# A nanobody against an archaeal methyltransferase domain protein

A phenylalanine on a surface loop is the most distinctive residue of this site, with a proline beside it and the lysines of a helix nearby. The target is an archaeal methylated-DNA-[protein]-cysteine S-methyltransferase DNA binding domain-containing protein, and the binder is a 115-residue nanobody.

Target sequence: MYKITTEDERKLAKLGAYQQAILRLLAEVPKGKVTTYGDLAKELSKRDTNWSPFASRAVGTTMRNNPCGPQIPCHRVIKSDGTVGNFRGGAKGAVEEKIAMLKDEGVTVRRGKIDLMDFRHKFKK

Starting nanobody: QLQLVESGGGLVQAGGSMRLSCAASRNIANYYMGWHRQAPGKQRELVAKIEGDSGGYADSVKGRFTISRDNTKNTVYLQMNSLKVEDTAVYYCAALSETSDSVYWGQGTQVTVSS

Predicted starting complex, target first:
Amino acid sequence: MYKITTEDERKLAKLGAYQQAILRLLAEVPKGKVTTYGDLAKELSKRDTNWSPFASRAVGTTMRNNPCGPQIPCHRVIKSDGTVGNFRGGAKGAVEEKIAMLKDEGVTVRRGKIDLMDFRHKFKK
Amino acid sequence: QLQLVESGGGLVQAGGSMRLSCAASRNIANYYMGWHRQAPGKQRELVAKIEGDSGGYADSVKGRFTISRDNTKNTVYLQMNSLKVEDTAVYYCAALSETSDSVYWGQGTQVTVSS
Repeated sequence: MYKITTEDERKLAKLGAYQQAILRLLAEVPKGKVTTYGDLAKELSKRDTNWSPFASRAVGTTMRNNPCGPQIPCHRVIKSDGTVGNFRGGAKGAVEEKIAMLKDEGVTVRRGKIDLMDFRHKFKK
Repeated sequence: QLQLVESGGGLVQAGGSMRLSCAASRNIANYYMGWHRQAPGKQRELVAKIEGDSGGYADSVKGRFTISRDNTKNTVYLQMNSLKVEDTAVYYCAALSETSDSVYWGQGTQVTVSS
């Protein structure tokens, strides 16, 4: 899992509280694992009851605007049905890049899908 | 498609009580359900959530509001007690599917708390 640096802290401080919380949580997702937009929203809600578990769209926006990528690993966030989803706002070739990054990390991607039983990260606490 | 229809809003004096209902077009047993509100010029904010029978609340409403569900009627309730002028907002019912990223929203019901 990624340890947030002082430089990362400077970049994060420019974001709203929810965006900072999402990115700090995402940093816990290790190489070779994935999470989902919904899982991030739900886990934050478990840690702080003021955060909405219904905010998966806001998670998506935060991924698109991640100032600490790829070290804070927005490429490890996929859809809950196992499909890889968009990357870099849907830029040409971006989904292929996301898949290549995941494969390099040891995640199996078949026809744009990942088996969540094998690769879904389980948050602790 | 899941459709959600809120009802029970209206005008109420500060200190009063009101109960909102959210009728779903089909079975909600496998959904996270919740209530959000949006005051004029403000962002939509979580009020209450329920997973199974376990409710969670925003700090601003804790102790005053109670969320509950009746899966046999496909309905979620928000009991609002000790209402304050600051509770004035449009209240939206929301449902989140555990098996997809899909979130469904109702059209909202206005709650106006007068001093």

Every structure and every judgment of binding here is computed rather than measured. Numbering runs sequentially along each chain and follows no antibody scheme.

In the starting design, which is the first running best, binder residues Tyr32, His36, Leu46, Ala94, Leu96 and Val103 surround target Phe54. Binder His36, Lys49, Tyr57, Asp59 and Asp101 hydrogen-bond to target Ser52, Ser45, Thr49, Asn50 and Ser80, respectively.

## Lys49Asn/Val103Glu

Lys49 in CDR2 hydrogen-bonds to the side chain and backbone of target Ser45 and rests against Pro53. Val103 in CDR3 touches target Phe54. The variant ranks far worse, and no reliable complex emerges. Asparagine may be too short to reach the serine, and glutamate would put a charge against a hydrophobic ring, so either could be responsible.

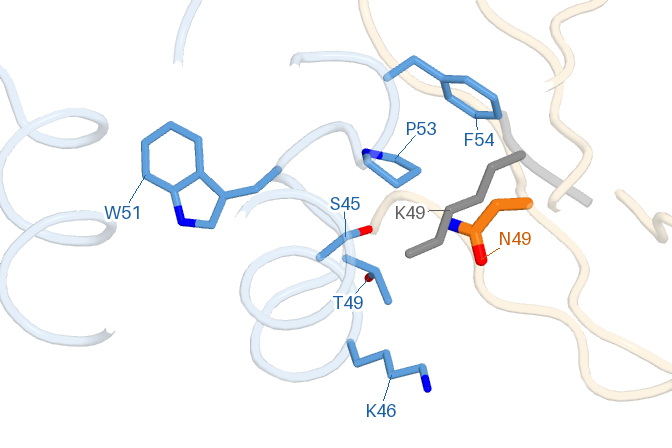
Lys49Asn near target Ser45, Pro53 and Phe54, with the old side chain gray, the new one orange and target residues blue. Only one of the repeated predictions is pictured each time, with dashes for its possible hydrogen bonds; a bond that most other predictions lack is treated as absent in the text.

## Glu98Asn/Asp101Leu

In CDR3, Glu98 grazes target Lys42, while Asp101 hydrogen-bonds to target Ser80 through both backbone and side chain. Replacing the pair is expected to reduce affinity sharply. The binder cannot be placed with confidence. Leucine's inability to form side-chain hydrogen bonds is a plausible cause, though losing two negative charges near target lysines may also matter.

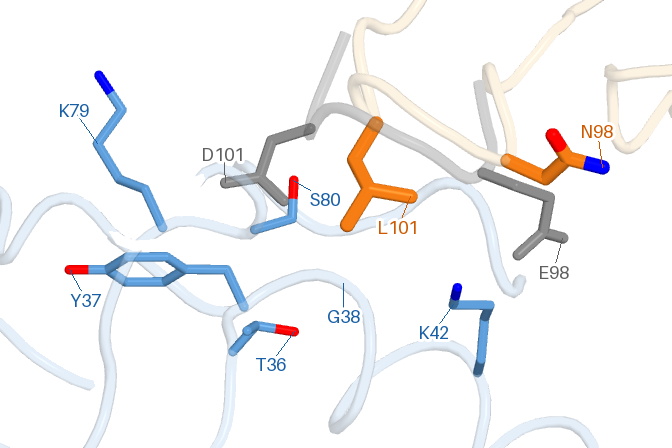
Glu98Asn/Asp101Leu laid onto the earlier pose, near target Gly38, Lys42 and Ser80.

## Ala94Ser/Leu96Ile/Ser100Gly

Also in CDR3, Ala94 contacts target Phe54, Leu96 lies against target Lys42, Pro53 and Phe54, and Ser100 brushes target Ser80. The result is a far poorer predicted binder, with no dependable pose. A hydroxyl beside the ring, branching closer to the backbone and a looser loop could each disturb the fit.

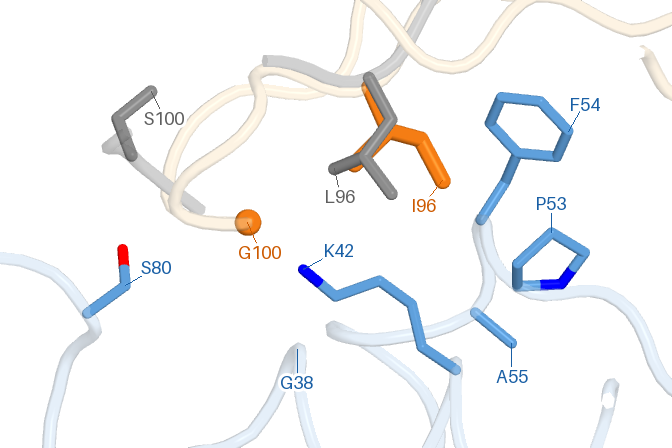
Leu96Ile and Ser100Gly overlaid on the earlier pose, with target Lys42, Pro53, Phe54 and Ser80.

## Tyr32Ala/Leu96Gly

Tyr32 in CDR1 and Leu96 in CDR3 both touch target Lys42, Pro53 and Phe54. Truncating them leaves the ranking about the same, and the starting design stays the running best. Ala32 keeps only the contact with target Phe54, Gly96 hardly reaches that ring, and binder Leu46 loses it. The contacts do not explain why so much lost packing costs so little.

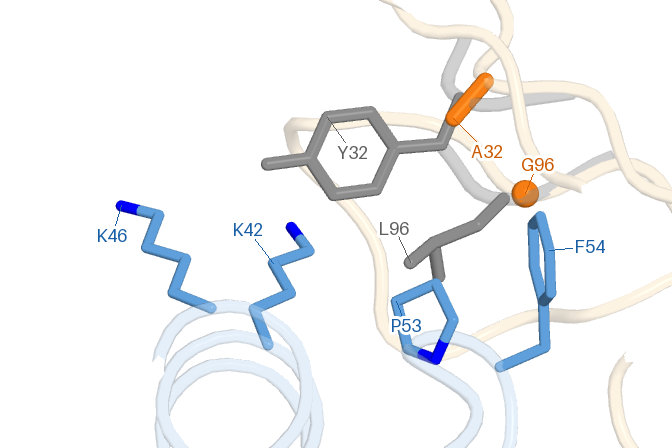
Tyr32Ala/Leu96Gly beside target Lys42, Lys46, Pro53 and Phe54.

## Tyr32Trp/Gly55Pro

Binder Tyr32 covers target Lys42, Pro53 and Phe54, whereas Gly55 in CDR2 has no lasting contact. The modelled interaction gets stronger, and both replacements enter the running best. Trp32 keeps the tyrosine's partners and adds target Lys46, probably because its larger ring can span the aliphatic stems of both lysines. Pro55 gains no contact but may stiffen CDR2, so the credit cannot be divided.

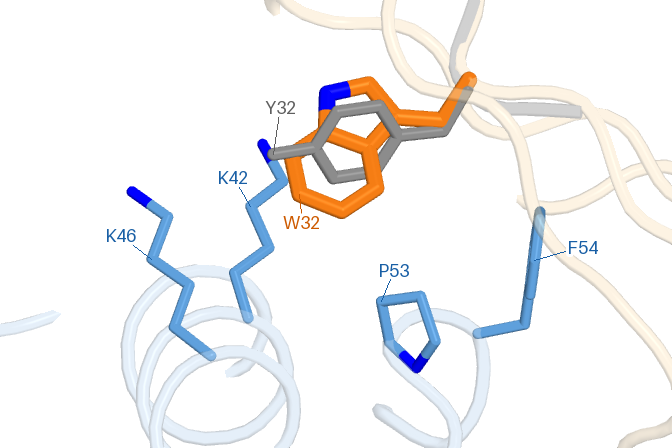
Tyr32Trp with target Lys42, Lys46, Pro53 and Phe54.

## Trp32Tyr/Ala95Phe

Binder Trp32 now meets target Lys42, Lys46, Pro53 and Phe54, and Ala95 in CDR3 just skims that phenylalanine. This variant ranks worse than the running best. Tyr32 gives up target Lys46, while Phe95 still makes only marginal contact. With binder Pro55 retained, the decline suggests that the tryptophan contributes, although bulk at position 95 may carry its own cost.

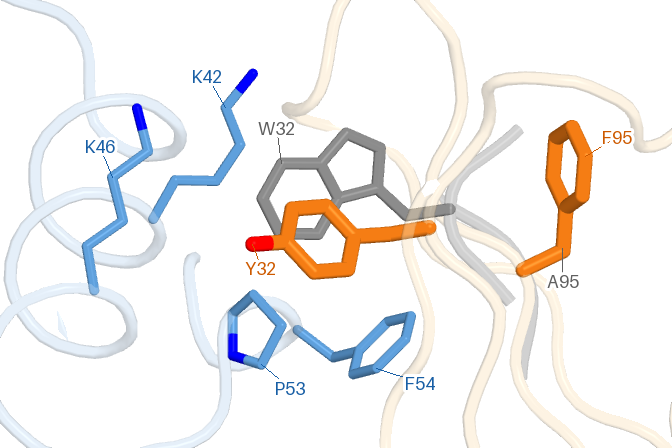
Trp32Tyr/Ala95Phe near target Lys42, Lys46, Pro53 and Phe54.

## Trp32Leu/Ala94Phe

Binder Trp32 and Ala94 both border target Phe54, and the tryptophan also reaches target Lys42, Lys46 and Pro53. Predicted affinity falls steeply with these replacements, and the complex has no trustworthy arrangement. A phenylalanine at 94 may occupy the space that the target's ring needs, while leucine offers less surface than tryptophan.

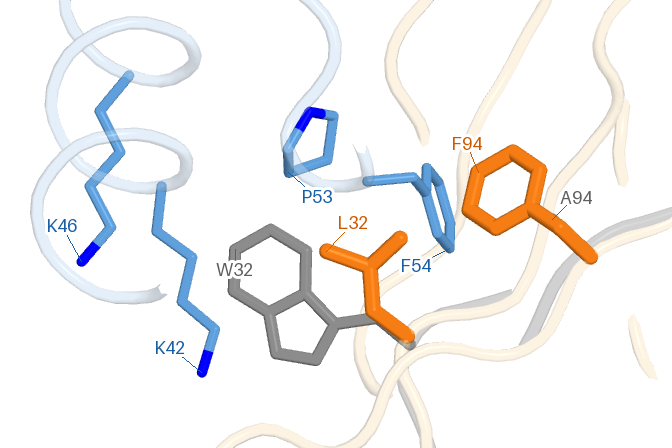
Trp32Leu/Ala94Phe placed on the earlier pose, beside target Lys42, Lys46, Pro53 and Phe54.

## Gly34Arg/Ala95Val

Gly34 in CDR1 and Ala95 in CDR3 each make glancing contact with target Phe54. Enlarging both gives a far poorer predicted binder whose placement is uncertain. Glycine may be useful for the room it leaves, which a long, charged arginine would fill. The valine's effect is not separated.

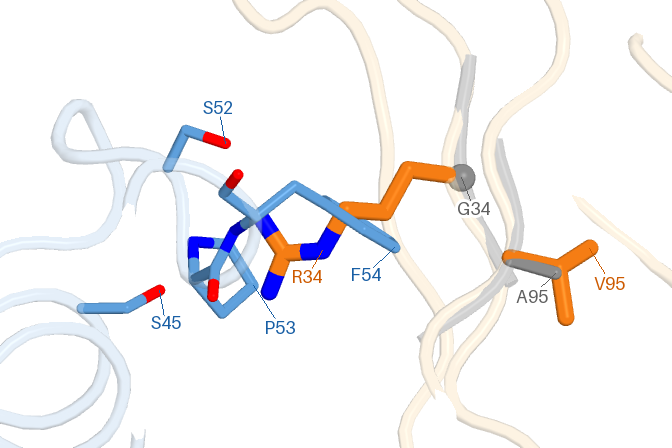
Gly34Arg/Ala95Val superimposed on the earlier pose, with target Ser45, Ser52, Pro53 and Phe54.

## Asp101Gly/Val103Ile

In the running best, Asp101 sits against target Gly38 and Ser80 and hydrogen-bonds to both, while Val103 touches target Phe54. The modelled interaction gets weaker. Gly101 has no stable contact, and although Ile103 still meets the target's ring, binder Leu46 no longer does. Loss of the aspartate's polar anchor seems the likelier cause, but isoleucine may also shift the packing.

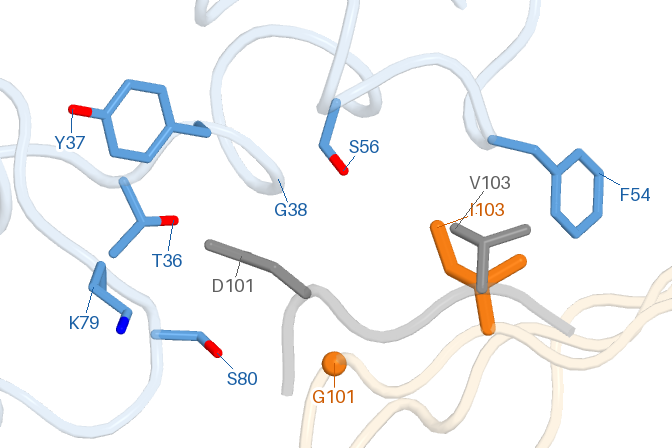
Asp101Gly/Val103Ile with target Gly38, Phe54 and Ser80.

## Trp32Tyr/Leu96Ala/Ser102Gly

Binder Trp32 and Leu96 share target Lys42, Pro53 and Phe54, with the tryptophan extending to Lys46. Ser102 in CDR3 has no regular partner. Together the replacements are expected to reduce affinity. Tyr32 retains only target Lys42 and Pro53, Ala96 retains only target Phe54, and Gly102 stays unengaged.

Binder Lys49 gains hydrogen bonds to the backbone of target Thr49 and Trp51, but binder His36 and Asp59 lose theirs to target Ser52 and Asn50. The smaller side chains may let the target loop settle in a less favorable position.

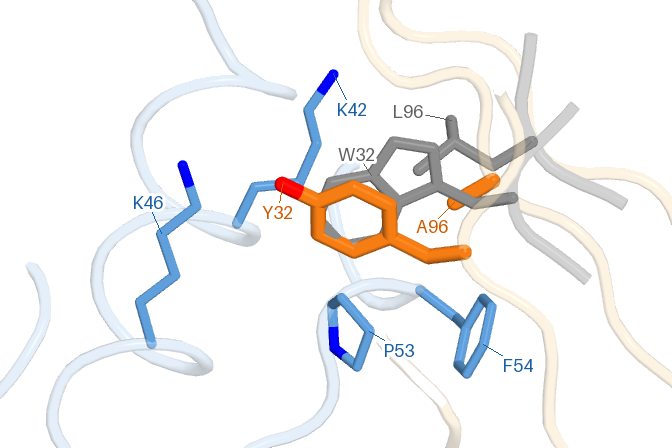
Trp32Tyr and Leu96Ala beside target Lys42, Lys46, Pro53 and Phe54.

## Asn30Asp/Leu96Val

Asn30 in CDR1 makes no persistent contact, and binder Leu96 lies against target Lys42, Pro53 and Phe54. The variant ranks better and becomes the running best. Val96 lets go of the proline, but the CDR3 backbone gains hydrogen bonds, from Ser97 and Ser100 to target Lys42 and from Thr99 to target Arg120. The shorter valine may let the loop approach more closely. Asp30 remains out of contact, yet its charge could suit this lysine-rich site.

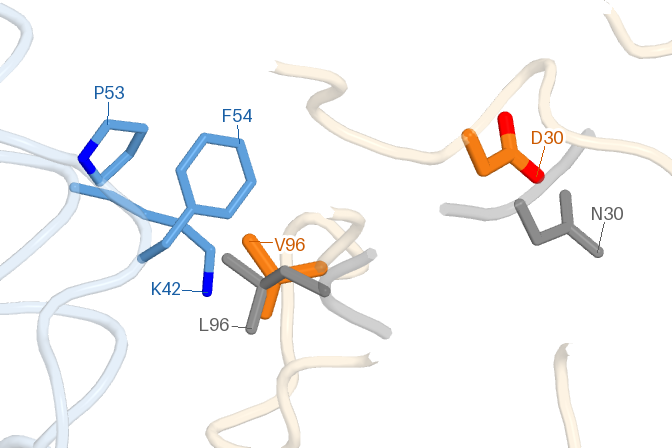
Asn30Asp/Leu96Val with target Lys42, Pro53 and Phe54.

## Thr99Gln/Ser102His

Binder Thr99 bonds to target Arg120 through its backbone, and binder Ser102 has no steady partner. Predicted affinity is essentially unchanged, so neither replacement is kept. Gln99 adds a side-chain hydrogen bond to the arginine, while His102 adds no contact. The new bond may only repay the cost of displacing water and ordering a flexible side chain.

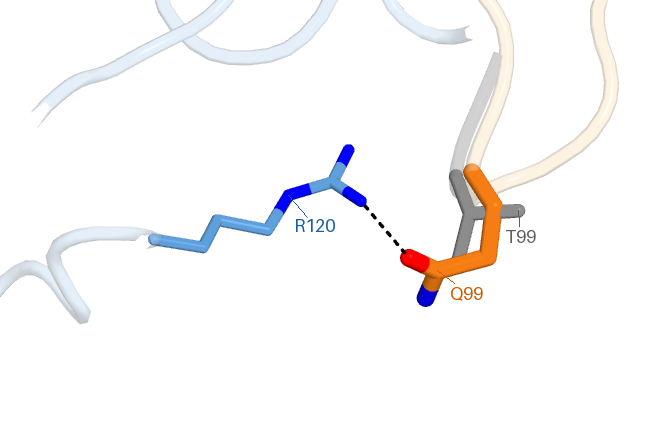
Thr99Gln beside target Arg120.

## Ala29Ile/Thr99Gln

Ala29 in CDR1 does not consistently touch the target, and binder Thr99 has its backbone bond to target Arg120. The variant ranks about level with the running best, which stays in place. Gln99 again adds its side-chain bond, and Ile29 finds no partner. In two pairings, then, the extra hydrogen bond brings no evident benefit.

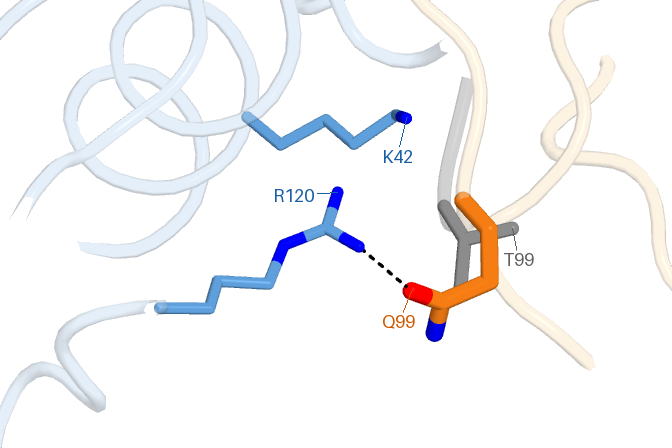
Thr99Gln with target Lys42 and Arg120.

## Trp32Ile/Val96Leu/Ser100Thr

Binder Trp32 spans target Lys42, Lys46, Pro53 and Phe54. In CDR3, Val96 touches target Lys42 and Phe54, and the Ser100 backbone bonds to that lysine. This combination is a poorer predicted binder. Ile32 reaches only target Phe54, Leu96 regains target Pro53, and the Thr100 backbone switches to target Ser80.

Binder Ser97 and Glu98 lose backbone bonds to target Lys42, as does Thr99 to target Arg120. Binder Asp101 gains a salt bridge with target Lys42 but comes close to the like charge of target Asp39. Reduced cover at position 32 and the rearranged CDR3 probably outweigh the gains.

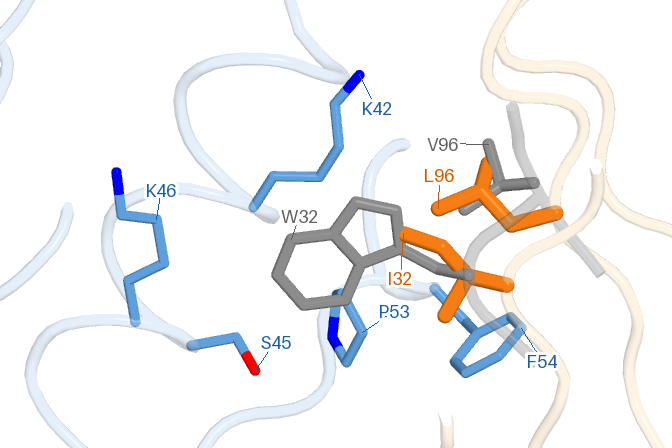
Trp32Ile and Val96Leu near target Lys42, Lys46, Pro53 and Phe54.

## Gly34Leu/Ser100Asp

Binder Gly34 lightly touches target Phe54, and binder Ser100 offers its backbone to target Lys42. The modelled interaction gets much weaker, leaving no credible pose. The aspartate may contribute, but both a charged and a hydrophobic replacement at 34 have now accompanied a steep decline, which points to crowding of the target's ring.

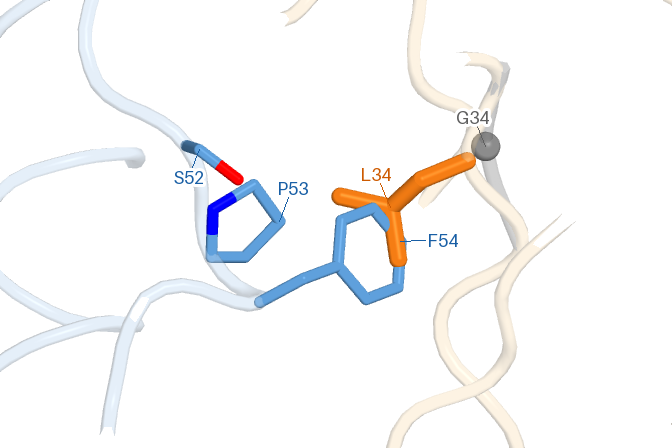
Gly34Leu laid onto the earlier pose, with target Ser52, Pro53 and Phe54.

## Ser97Gly/Thr99Gln/Ser102His

The backbones of binder Ser97 and Thr99 bond to target Lys42 and Arg120, respectively, while binder Ser102 is unengaged. These replacements are expected to enhance affinity, and all three are kept. Both backbone bonds persist and His102 has no stable partner, so the contacts do not explain the gain. Since Thr99Gln/Ser102His alone is neutral, Ser97Gly makes the difference in this background, perhaps by easing backbone strain in CDR3.

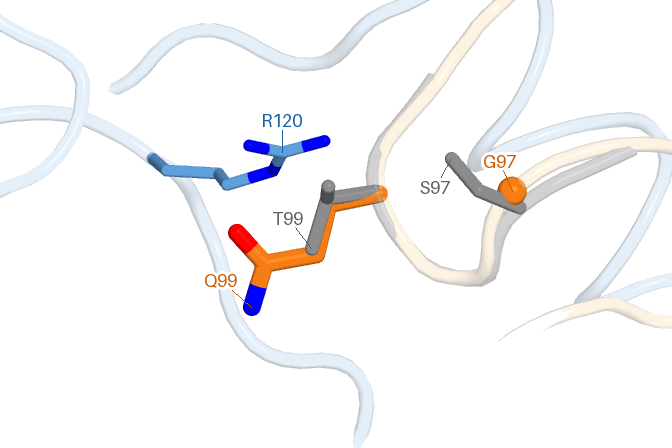
Ser97Gly and Thr99Gln with target Arg120.

## The final design

The best design overall carries Asn30Asp/Tyr32Trp/Gly55Pro/Leu96Val/Ser97Gly/Thr99Gln/Ser102His. It ranks far better than the start, and its interface is predicted with confidence.

Final nanobody: QLQLVESGGGLVQAGGSMRLSCAASRNIADYWMGWHRQAPGKQRELVAKIEGDSPGYADSVKGRFTISRDNTKNTVYLQMNSLKVEDTAVYYCAAVGEQSDHVYWGQGTQVTVSS

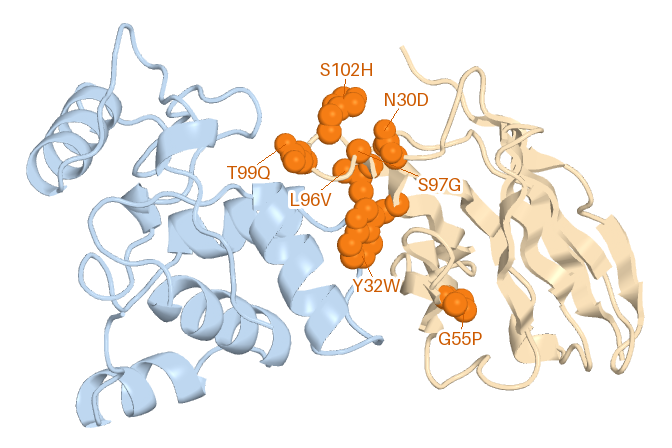
The whole final complex, with the target pale blue, the binder pale orange and side chains that differ from the start as orange spheres.

## What this target wants from a binder

The predictions favor a roomy, largely hydrophobic pocket for target Phe54, lined by binder Trp32, His36, Leu46, Ala94, Val96, Val103 and Trp105. Of the residues modelled at position 32, only tryptophan also reaches target Lys46. Small residues appear to suit binder positions 34, 94 and 95, with a compact valine at 96.

Around the pocket, the favored design keeps hydrogen bonds from binder His36, Lys49 and Asp59 to target Ser52, Ser45 and Asn50, and from binder Asp101 to target Gly38, Ser56 and Ser80. Its CDR3, with glycine at 97, meets target Lys42 and Arg120 through the backbone, and an extra side-chain bond to the arginine seems to add little.

The predictions argue against bulk at binder positions 34 and 94, charge beside the target's ring, shortening Lys49 and removing Asp101. Each of these cautions is an inference from variants with more than one replacement.